Designing an antibody Fv against a DUF1876 domain protein

The surface this antibody covers is a helix and the strands beside it, on a DUF1876 domain-containing protein from Pseudonocardiaceae. Charged, polar and hydrophobic side chains lie close together there. Every structure and every effect on binding described here comes from computation, not from an experiment.

The target sequence is: MARLAQWTMSVVLEENNGTTRARVRLGDDRGNHFDGIGLAHRGVDVARVPQVAGELAVARALTDLTEELLTAVAADIESVLGGPAFGSPSQSLAPLP

The starting Fv is: VH: QVQLQESGPGLVKPSETLSLTCTVSGFSITNHDSHWVRQAPGKGLEWLGVIDPDGSGNYNTPFTSRLTISVDTSKNQFSLKLSSVTAADTAVYYCARDLDGAIRHWGQGTLVTVSS VL: EIVLTQSPDFQSVTPKEKVTITCRASQSSQNEVHWYQQKPDQSPKLLIKHNSALRSGIPSRFSGSGSGTDFTLTINSLEAEDAATYYCQQHDPSGGTFGQGTKLEIK

Here is the predicted structure of the unmutated complex.
């Protein structure tokens, strides 16, 4: 049987008083998730067209999510390689944060 | 990885203009809002202002008459000018970056002393 | 303009204790609160954003809650490395405002 991991990604946009907020959620198949948030403020140049504000908010949310994931990867690698005490026997795989 | 670094004179005479530049590496400033925040010795954080890549921005009310923040996207830099400084403007000045209103990346800070 | 008032200004605490820091906004809004930790001679570090979202890599003993005008940062089972000054910050469409800070020391 092939081993597949299916992760899901959802994007939600909310606009309030000239501010567009995007949340991008990356969920694994165990109920854990990572979130990225992006904001785009309605200004003279940036948010003149609602589609542009949405695109900027989503792009910023994806950037934020990527940075959160990379931070989590670095923390997980440290946990696997170093463990609670360097030189002690490692436990098996730690769950993703 | 995103890095922000403040540069400029560490000593400014009273009544003159304080001028700082923040150089951003690892990410384009066209994709984030850029902030200046300061901290007087032994005191708390004080937000000065924010600027979008398009040059639109907002300044904290006490500073609206003295503060200019500008952006140069071709150099991936943004700048602070604070005119008519006094000893009360002595502080560590931070440049910083946000995507979602929360300031995730901060420069290391630079101390600017206003003294004759 | 929204003013954020933190409480307490200073607290000396014993390791393993639960610590609660509060942040009160002068008026209610849709704006959310972010929490920062700052150690001496270091830049601030973002711990919690949007009231309660813990950043990746921050220990789970940190948590945030609140809405409206009242927001809380909680440290369950304080560690020695948590001695620092803590700031709340509320963004608005044009920028942000910081609380005055709360300094925690270890007994």
């Amino acid at each position: 049987m092939a081993r597949l991991a299916q992760w899901t990604m959802s994007v939600v946009l909310e606009e309030n008083n000239g501010t567009t907020r995007a949340r991008v959620r990356l969920g694994d198949d165990r109920g854990n998730h990572f979130d990225g948030i992006g904001l785009a403020h309605r200004g003279v140049d940036v948010a003149r067209v609602p589609q542009v504000a949405g695109e900027l908010a989503v792009a910023r949310a994806l950037t934020d999510l990527t940075e959160e994931l990379l931070t989590a990867v670095a923390a997980d690698i440290e946990s696997v390689l170093g463990g609670p005490a360097f030189g002690s026997p490692s436990q098996s795989l730690a769950p993703l944060p | 990885q995103v890095q922000l670094q403040e540069s400029g004179p560490g000593l400014v005479k009273p009544s003159e203009t304080l001028s700082l530049t923040c150089t951003v590496s690892g990410f384009s400033i066209t994709n984030h809002d850029s902030h200046w925040v300061r901290q007087a010795p032994g005191k708390g954080l004080e937000w000065l202002g924010v600027i979008d890549p398009d040059g639109s921005g907002n300044y904290n009310t006490p500073f609206t008459s003295r503060l200019t923040i500008s952006v140069d996207t071709s150099k991936n830099q943004f700048s602070l000018k604070l005119s008519s400084v006094t000893a009360a403007d002595t502080a560590v000045y931070y440049c910083a970056r946000d995507l979602d209103g929360a300031i995730r990346h901060w420069g290391q800070g630079t101390l600017v002393t206003v003294s004759s | 303009e929204i003013v954020l008032t933190q409480s307490p200004d200073f607290q000396s605490v014993t390791p393993k204790e639960k610590v609660t820091i509060t942040c009160r906004a002068s008026q209610s809004s849709q704006n959310e609160v972010h929490w920062y930790q700052q150690k001496p001679d270091q830049s601030p570090k973002l711990l919690i954003k949007h009231n309660s979202a813990l950043r990746s890599g921050i220990p789970s003993r940190f948590s945030g809650s609140g809405s409206g005008t009242d927001f809380t940062l909680t440290i369950n089972s304080l560690e020695a490395e948590d001695a620092a000054t803590y700031y709340c910050q509320q963004h608005d469409p044009s920028g942000g405002t910081f609380g005055q800070g709360t300094k925690l020391e270890i007994k």

Antibody residues are marked HC for the heavy chain or LC for the light chain and are numbered sequentially along each chain. Unmarked residues belong to the target. Each design is made from the template, meaning the best design so far, which at first is the starting Fv.

The first design has lysine in place of HC Asp54 and arginine in place of LC Ser56. The aspartate, in CDR-H2, rests against Val46 and the like-charged Asp45. The serine, in CDR-L2, hydrogen-bonds to Glu68 and lies against Thr71 and Ala72. Does this pair undermine what the template already does well? Yes, predicted binding weakens, and the template stays. The model gives no reliable placement for this design, so contacts cannot explain the loss, and neither edit can be blamed alone.

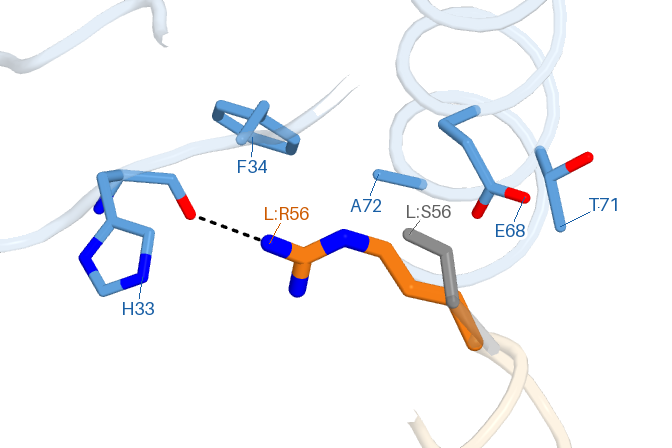
Arginine (orange) in place of LC Ser56 (gray), with target residues including Glu68, Thr71 and Ala72 (blue). Each close-up shows one of several predicted models, with close polar atoms joined by dashes; the text follows the consensus of the predictions, so the two can differ.

Now take serine in place of HC Asp54 on its own, which removes the negative charge beside Asp45 and Val46. Compared with the template, which is predicted to bind more tightly? Neither; they look equivalent, and the edit is not kept. The serine only grazes those two residues, while HC Asp52 gains contact with Val44. Either the repulsion costs little, or relieving it is offset by the looser fit.

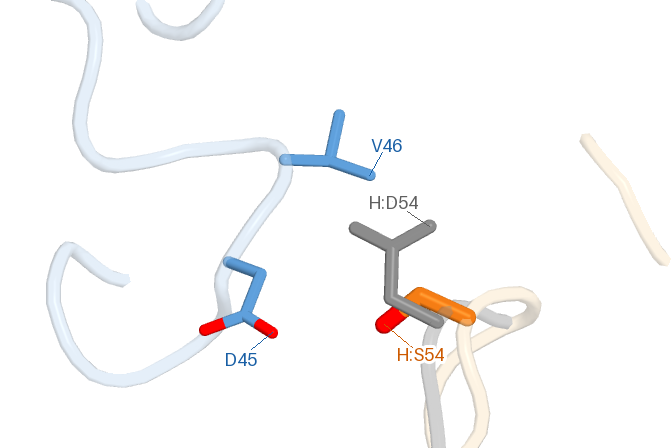
Serine in place of HC Asp54, with target Asp45 and Val46.

Another design combines glutamate in place of HC His32, a CDR-H1 residue that just brushes Arg60, with isoleucine in place of LC Ser56, the hydrogen-bond partner of Glu68. How does it bind compared with the template? It is predicted to bind about as well, so the template stands. Its position on the target is uncertain, and we cannot tell whether both edits are harmless or one offsets the other.

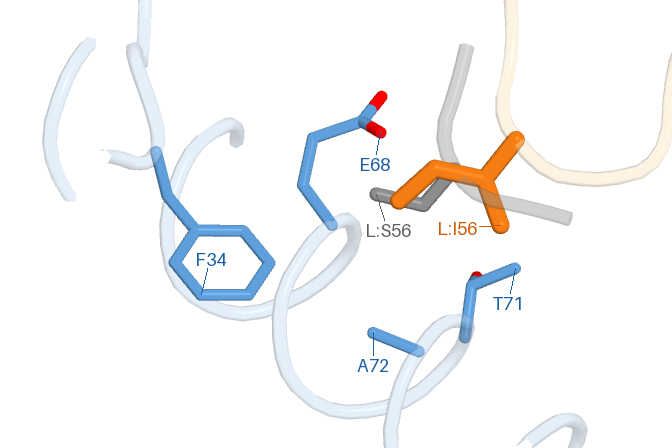
Isoleucine in place of LC Ser56, with target Phe34, Glu68, Thr71 and Ala72.

In CDR-L2, consider histidine in place of LC Arg55, which forms a salt bridge with Glu68 on the helix. Does this undercut the template's hold? Yes, modelled binding is weaker, and the arginine stays. The new contacts cannot be read with confidence, but histidine is shorter and mostly uncharged, so loss of the salt bridge is a plausible cause.

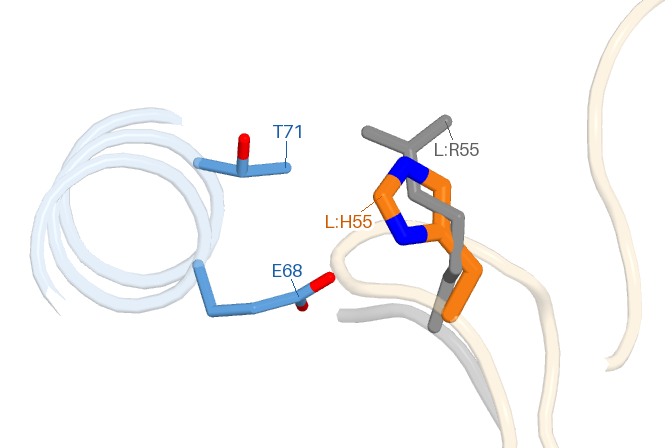
Histidine in place of LC Arg55, laid onto the template's pose, with target Glu68 and Thr71.

Next comes tyrosine in place of LC Lys49, a framework residue that pairs with Asp64 on the same helix. Which should bind more tightly, this design or the template? The template does, by the prediction, and it is retained. No dependable arrangement emerges for the new complex. A reasonable inference is that a neutral ring cannot stand in for a positive charge beside this acid.

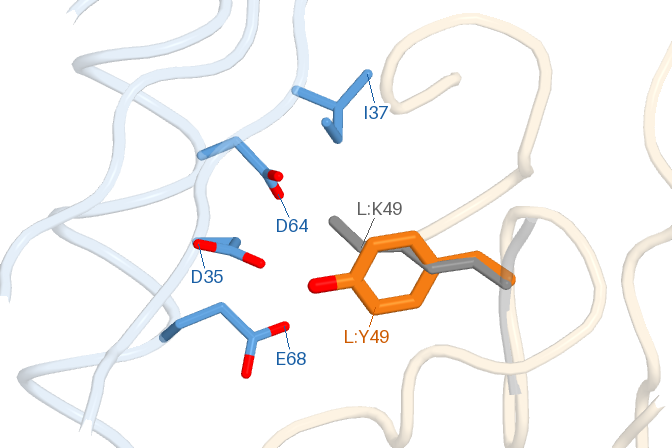
Tyrosine in place of LC Lys49, laid onto the template's pose, with target Asp35, Ile37, Asp64 and Glu68.

In CDR-L1, a design puts glutamate in place of LC Gln30, which makes only glancing contact with Asn16. How would you describe its binding next to the template's? The computed binding is much the same, and the glutamine stays. The glutamate does form a hydrogen bond to Asn16, but that bond may do little more than replace ones made with water.

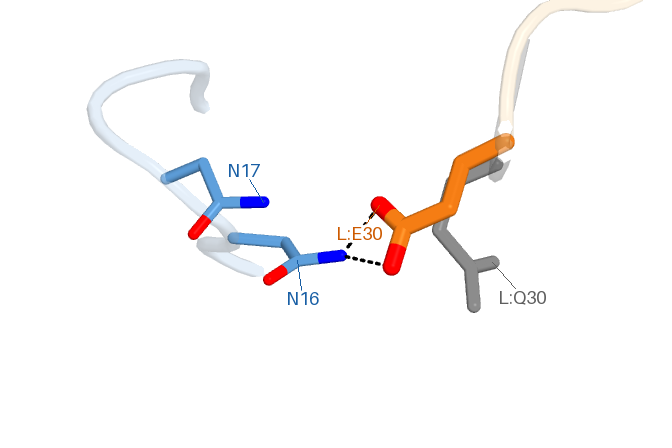
Glutamate in place of LC Gln30, with target Asn16 and Asn17.

In CDR-H1, try tryptophan in place of HC Asn31, whose backbone hydrogen-bonds to Arg60. Does the edit undermine what the template does well? No, it builds on it: predicted binding improves, and this design becomes the template. The backbone bond survives, and the indole ring settles against Leu56. The gain probably comes from adding hydrophobic contact without giving up the existing bond.

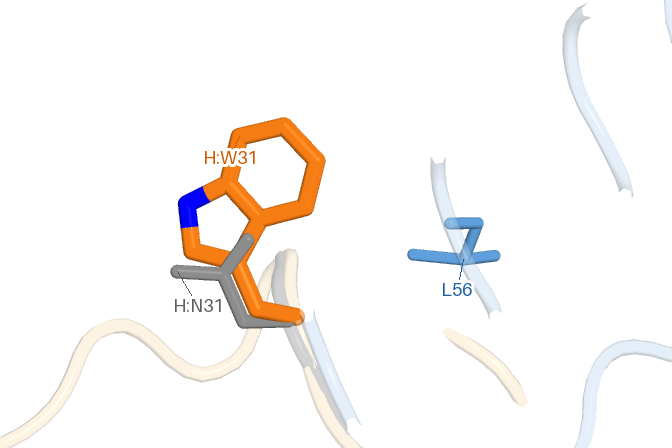
Tryptophan in place of HC Asn31, with target Leu56.

The following design has tyrosine in place of HC Asp100 and tryptophan in place of LC His91. The aspartate, in CDR-H3, lies against Ile37 and close to the like-charged Asp64. The histidine, in CDR-L3, scarcely reaches Leu39 and His41 in this template. Which of the two designs is expected to bind more tightly? The edited one, and both edits pass into the template.

The antibody now sits differently on the target. HC Tyr100 leans on Arg60 and Thr63, while LC Trp91 makes no consistent contact. Trading a repelled acid for a ring that covers the helix is an appealing explanation, but the tryptophan could act indirectly by reshaping the loops, so the credit belongs to the pair.

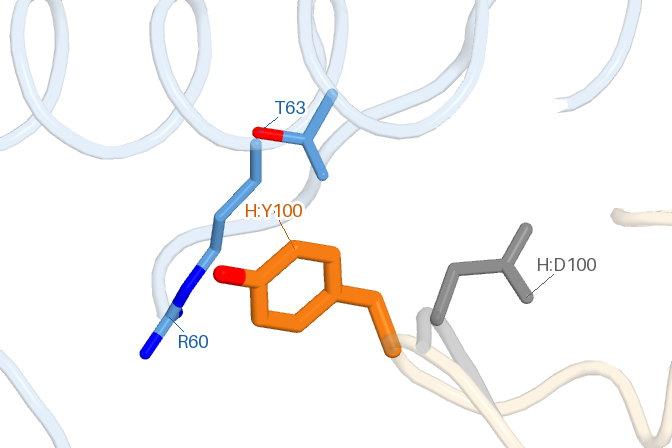
Tyrosine in place of HC Asp100, with the earlier antibody laid onto the new pose beside target Arg60 and Thr63.

Back in CDR-L1, take glutamate in place of LC Asn31, which hydrogen-bonds to His41. How does this design bind relative to the template? About equally in the model, so it is set aside. The glutamate keeps the bond to His41, and elsewhere HC Trp31 loses a contact with Pro97. One polar partner for the histidine seems to serve as well as the other.

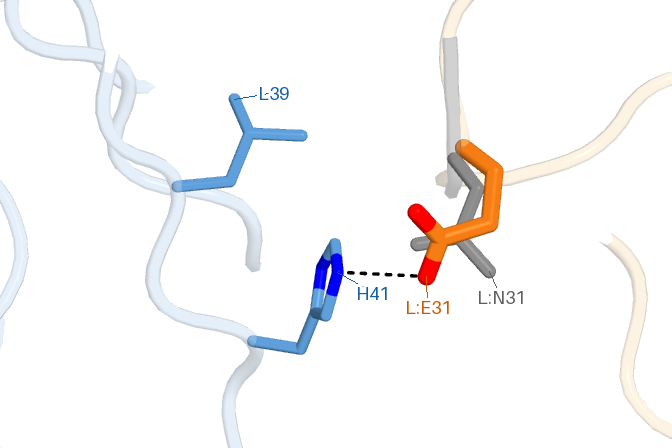
Glutamate in place of LC Asn31, with target Leu39 and His41.

Now consider aspartate in place of LC Ser52, a CDR-L2 residue with no lasting contact with the target. Does this erode the template's hold? No, predicted binding becomes far stronger, and this design is the new template.

The aspartate forms salt bridges with Arg21 and Arg23, neighbours on one face of a strand. LC Arg55 also gains salt bridges to Glu67 and Glu68 and contact with Thr71, while HC Trp31 parts from Pro97 and LC Asn31 from His41. The likely source of the gain is an acid placed within reach of two positive charges, perhaps helped by better seating of the loop on the helix.

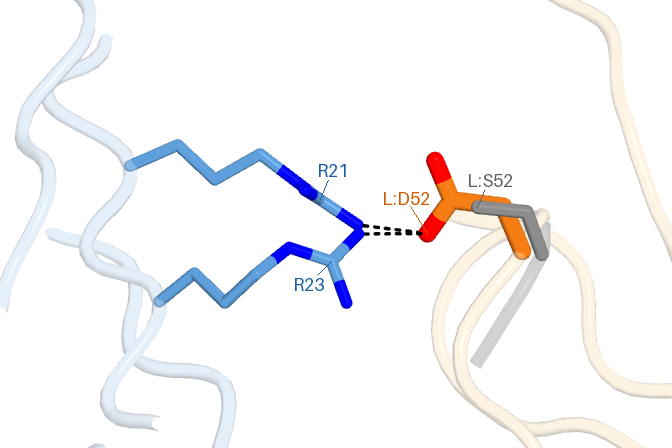
Aspartate in place of LC Ser52, with target Arg21 and Arg23.

Another design has tyrosine in place of LC Glu32, a CDR-L1 residue that lies against Arg21 and Leu39 and forms a salt bridge with the arginine. Set it beside the template: which is predicted to bind more tightly? The template, by a wide margin, so the glutamate stays. Tyrosine touches the same two residues but cannot make the salt bridge. The antibody shifts, and despite some new contacts, LC Gln30 loses its bond to Thr19 and LC Lys49 fits less closely against Asp64 and Glu68. Contact alone apparently cannot replace the charge here.

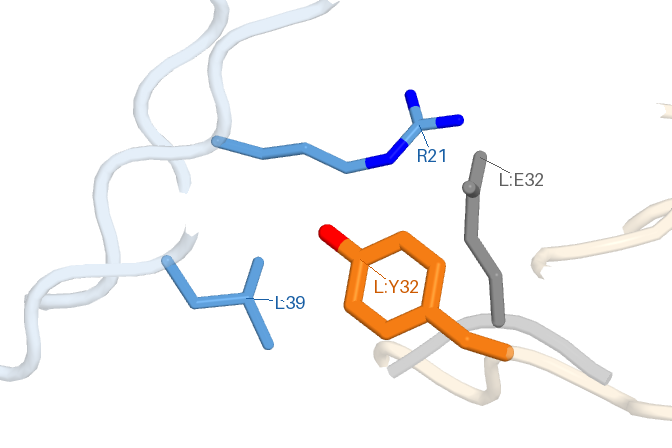
Tyrosine in place of LC Glu32, with the earlier antibody laid onto the new pose beside target Arg21 and Leu39.

Arginine in place of LC Asp52 reverses the charge of the residue paired with Arg21 and Arg23. How does this design compare with the template? It is predicted to bind far more weakly, and the aspartate is kept. Both salt bridges vanish, and the new side chain hardly meets Arg21. As the antibody shifts, LC Arg55 leaves Thr71 and LC Ser56 leaves Phe34. With aspartate well ahead of both serine and arginine, negative charge looks like what this position needs.

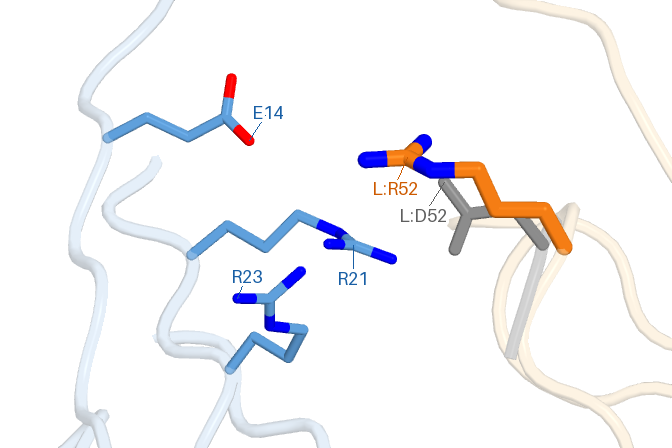
Arginine in place of LC Asp52, with target Glu14, Arg21 and Arg23.

Take tyrosine in place of HC Leu99 together with tyrosine in place of LC Ser56. The leucine, in CDR-H3, rests on Glu67. The serine nestles among Phe34, Glu68 and Thr71, with a backbone hydrogen bond to Glu68. Do the two rings undermine what the template does well? Yes, modelled binding falls sharply, and neither is kept.

HC Tyr99 meets Thr63 and Asp64, and LC Tyr56 keeps the backbone bond while adding a hydrogen bond to Asp76. HC Tyr100 moves off Thr63 toward Gly38 and Leu39, LC Arg55 loses its bridge to Glu67, and LC Gln30 loses Thr19. The added bulk may displace better interactions than it creates, though the two edits cannot be separated.

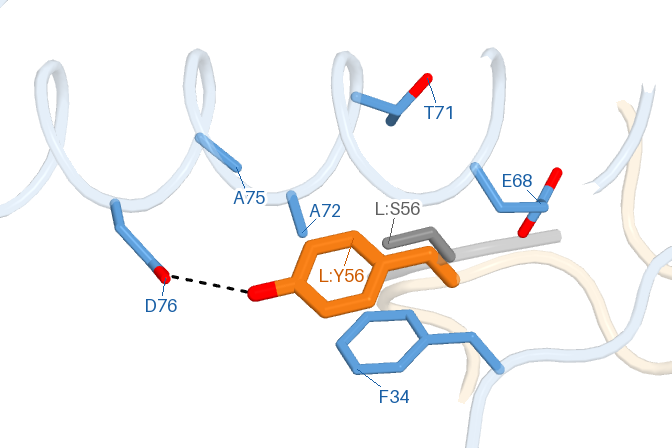
Tyrosine in place of LC Ser56, with target residues including Phe34, Glu68, Thr71 and Asp76.

Next is histidine in place of HC Tyr100, which leans on Arg60 and Thr63, along with leucine in place of LC Val33, a CDR-L1 residue with no regular target contact. Which is expected to hold the target more tightly, this design or the template? The template, which therefore stays. The histidine touches the same two residues and the leucine gains no contact, but HC Arg104 loses its salt bridge to Glu68 and LC Arg55 leaves Thr71. The smaller ring may fit less well, or the leucine may disturb the loops from within.

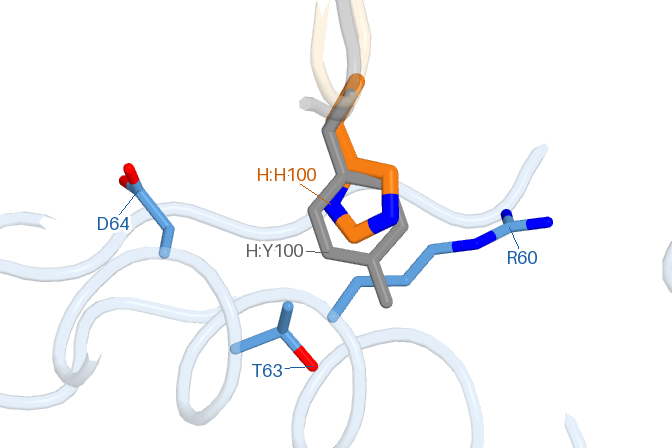
Histidine in place of HC Tyr100, with target Arg60, Thr63 and Asp64.

Consider asparagine in place of LC Lys49. In this template the lysine forms salt bridges with Asp64 and Glu68 and hydrogen-bonds to the backbone of Asp35. How does the design bind by comparison? Far more weakly, according to the prediction, so the lysine remains. Asparagine only skims Asp64. The antibody shifts and picks up other contacts, but LC Arg55 loses Glu67 and Thr71. Since tyrosine also fares worse here, the position probably needs a positive charge on a long side chain.

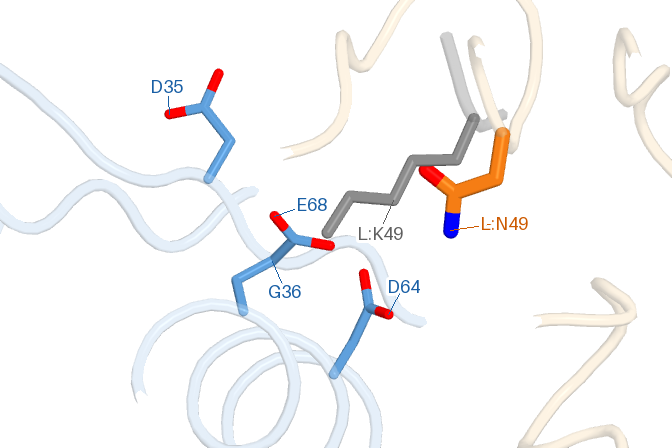
Asparagine in place of LC Lys49, with target Asp35, Gly36, Asp64 and Glu68.

The best design overall has tryptophan in place of HC Asn31, tyrosine in place of HC Asp100, aspartate in place of LC Ser52 and tryptophan in place of LC His91. It is predicted to bind far better than the starting Fv, and its interface is modelled with confidence.

Its sequence is: VH: QVQLQESGPGLVKPSETLSLTCTVSGFSITWHDSHWVRQAPGKGLEWLGVIDPDGSGNYNTPFTSRLTISVDTSKNQFSLKLSSVTAADTAVYYCARDLYGAIRHWGQGTLVTVSS VL: EIVLTQSPDFQSVTPKEKVTITCRASQSSQNEVHWYQQKPDQSPKLLIKHNDALRSGIPSRFSGSGSGTDFTLTINSLEAEDAATYYCQQWDPSGGTFGQGTKLEIK

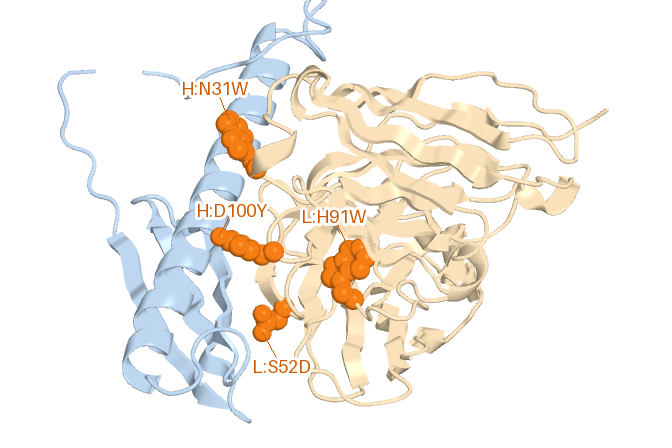
The whole final complex, with the target in pale blue, the antibody in pale orange and the side chains that differ from the start as orange spheres.

So what does this target want from a binder? The predictions favor matching two oppositely charged patches. The helix acids Asp64, Glu67 and Glu68 call for long, positive side chains, supplied by LC Lys49 and LC Arg55 and also by HC Arg97 and HC Arg104, which no edit tests. The strand arginines call for acids, with LC Glu32 facing Arg21 and LC Asp52 reaching both Arg21 and Arg23.

Around those charges, the predictions favor tyrosine at HC position 100 against Arg60 and Thr63, though it is only ever tested alongside another edit. Tryptophan at HC position 31 helps when introduced, but it is not among the final contacts. LC His50 and LC Ala53 cover Ile37, and HC Leu99 and LC Ser56 sit along the helix. The changes to avoid are neutral residues at LC positions 32, 49 and 55, a positive charge at LC position 52, and two pairings: tyrosines at both HC 99 and LC 56, or lysine at HC 54 with arginine at LC 56.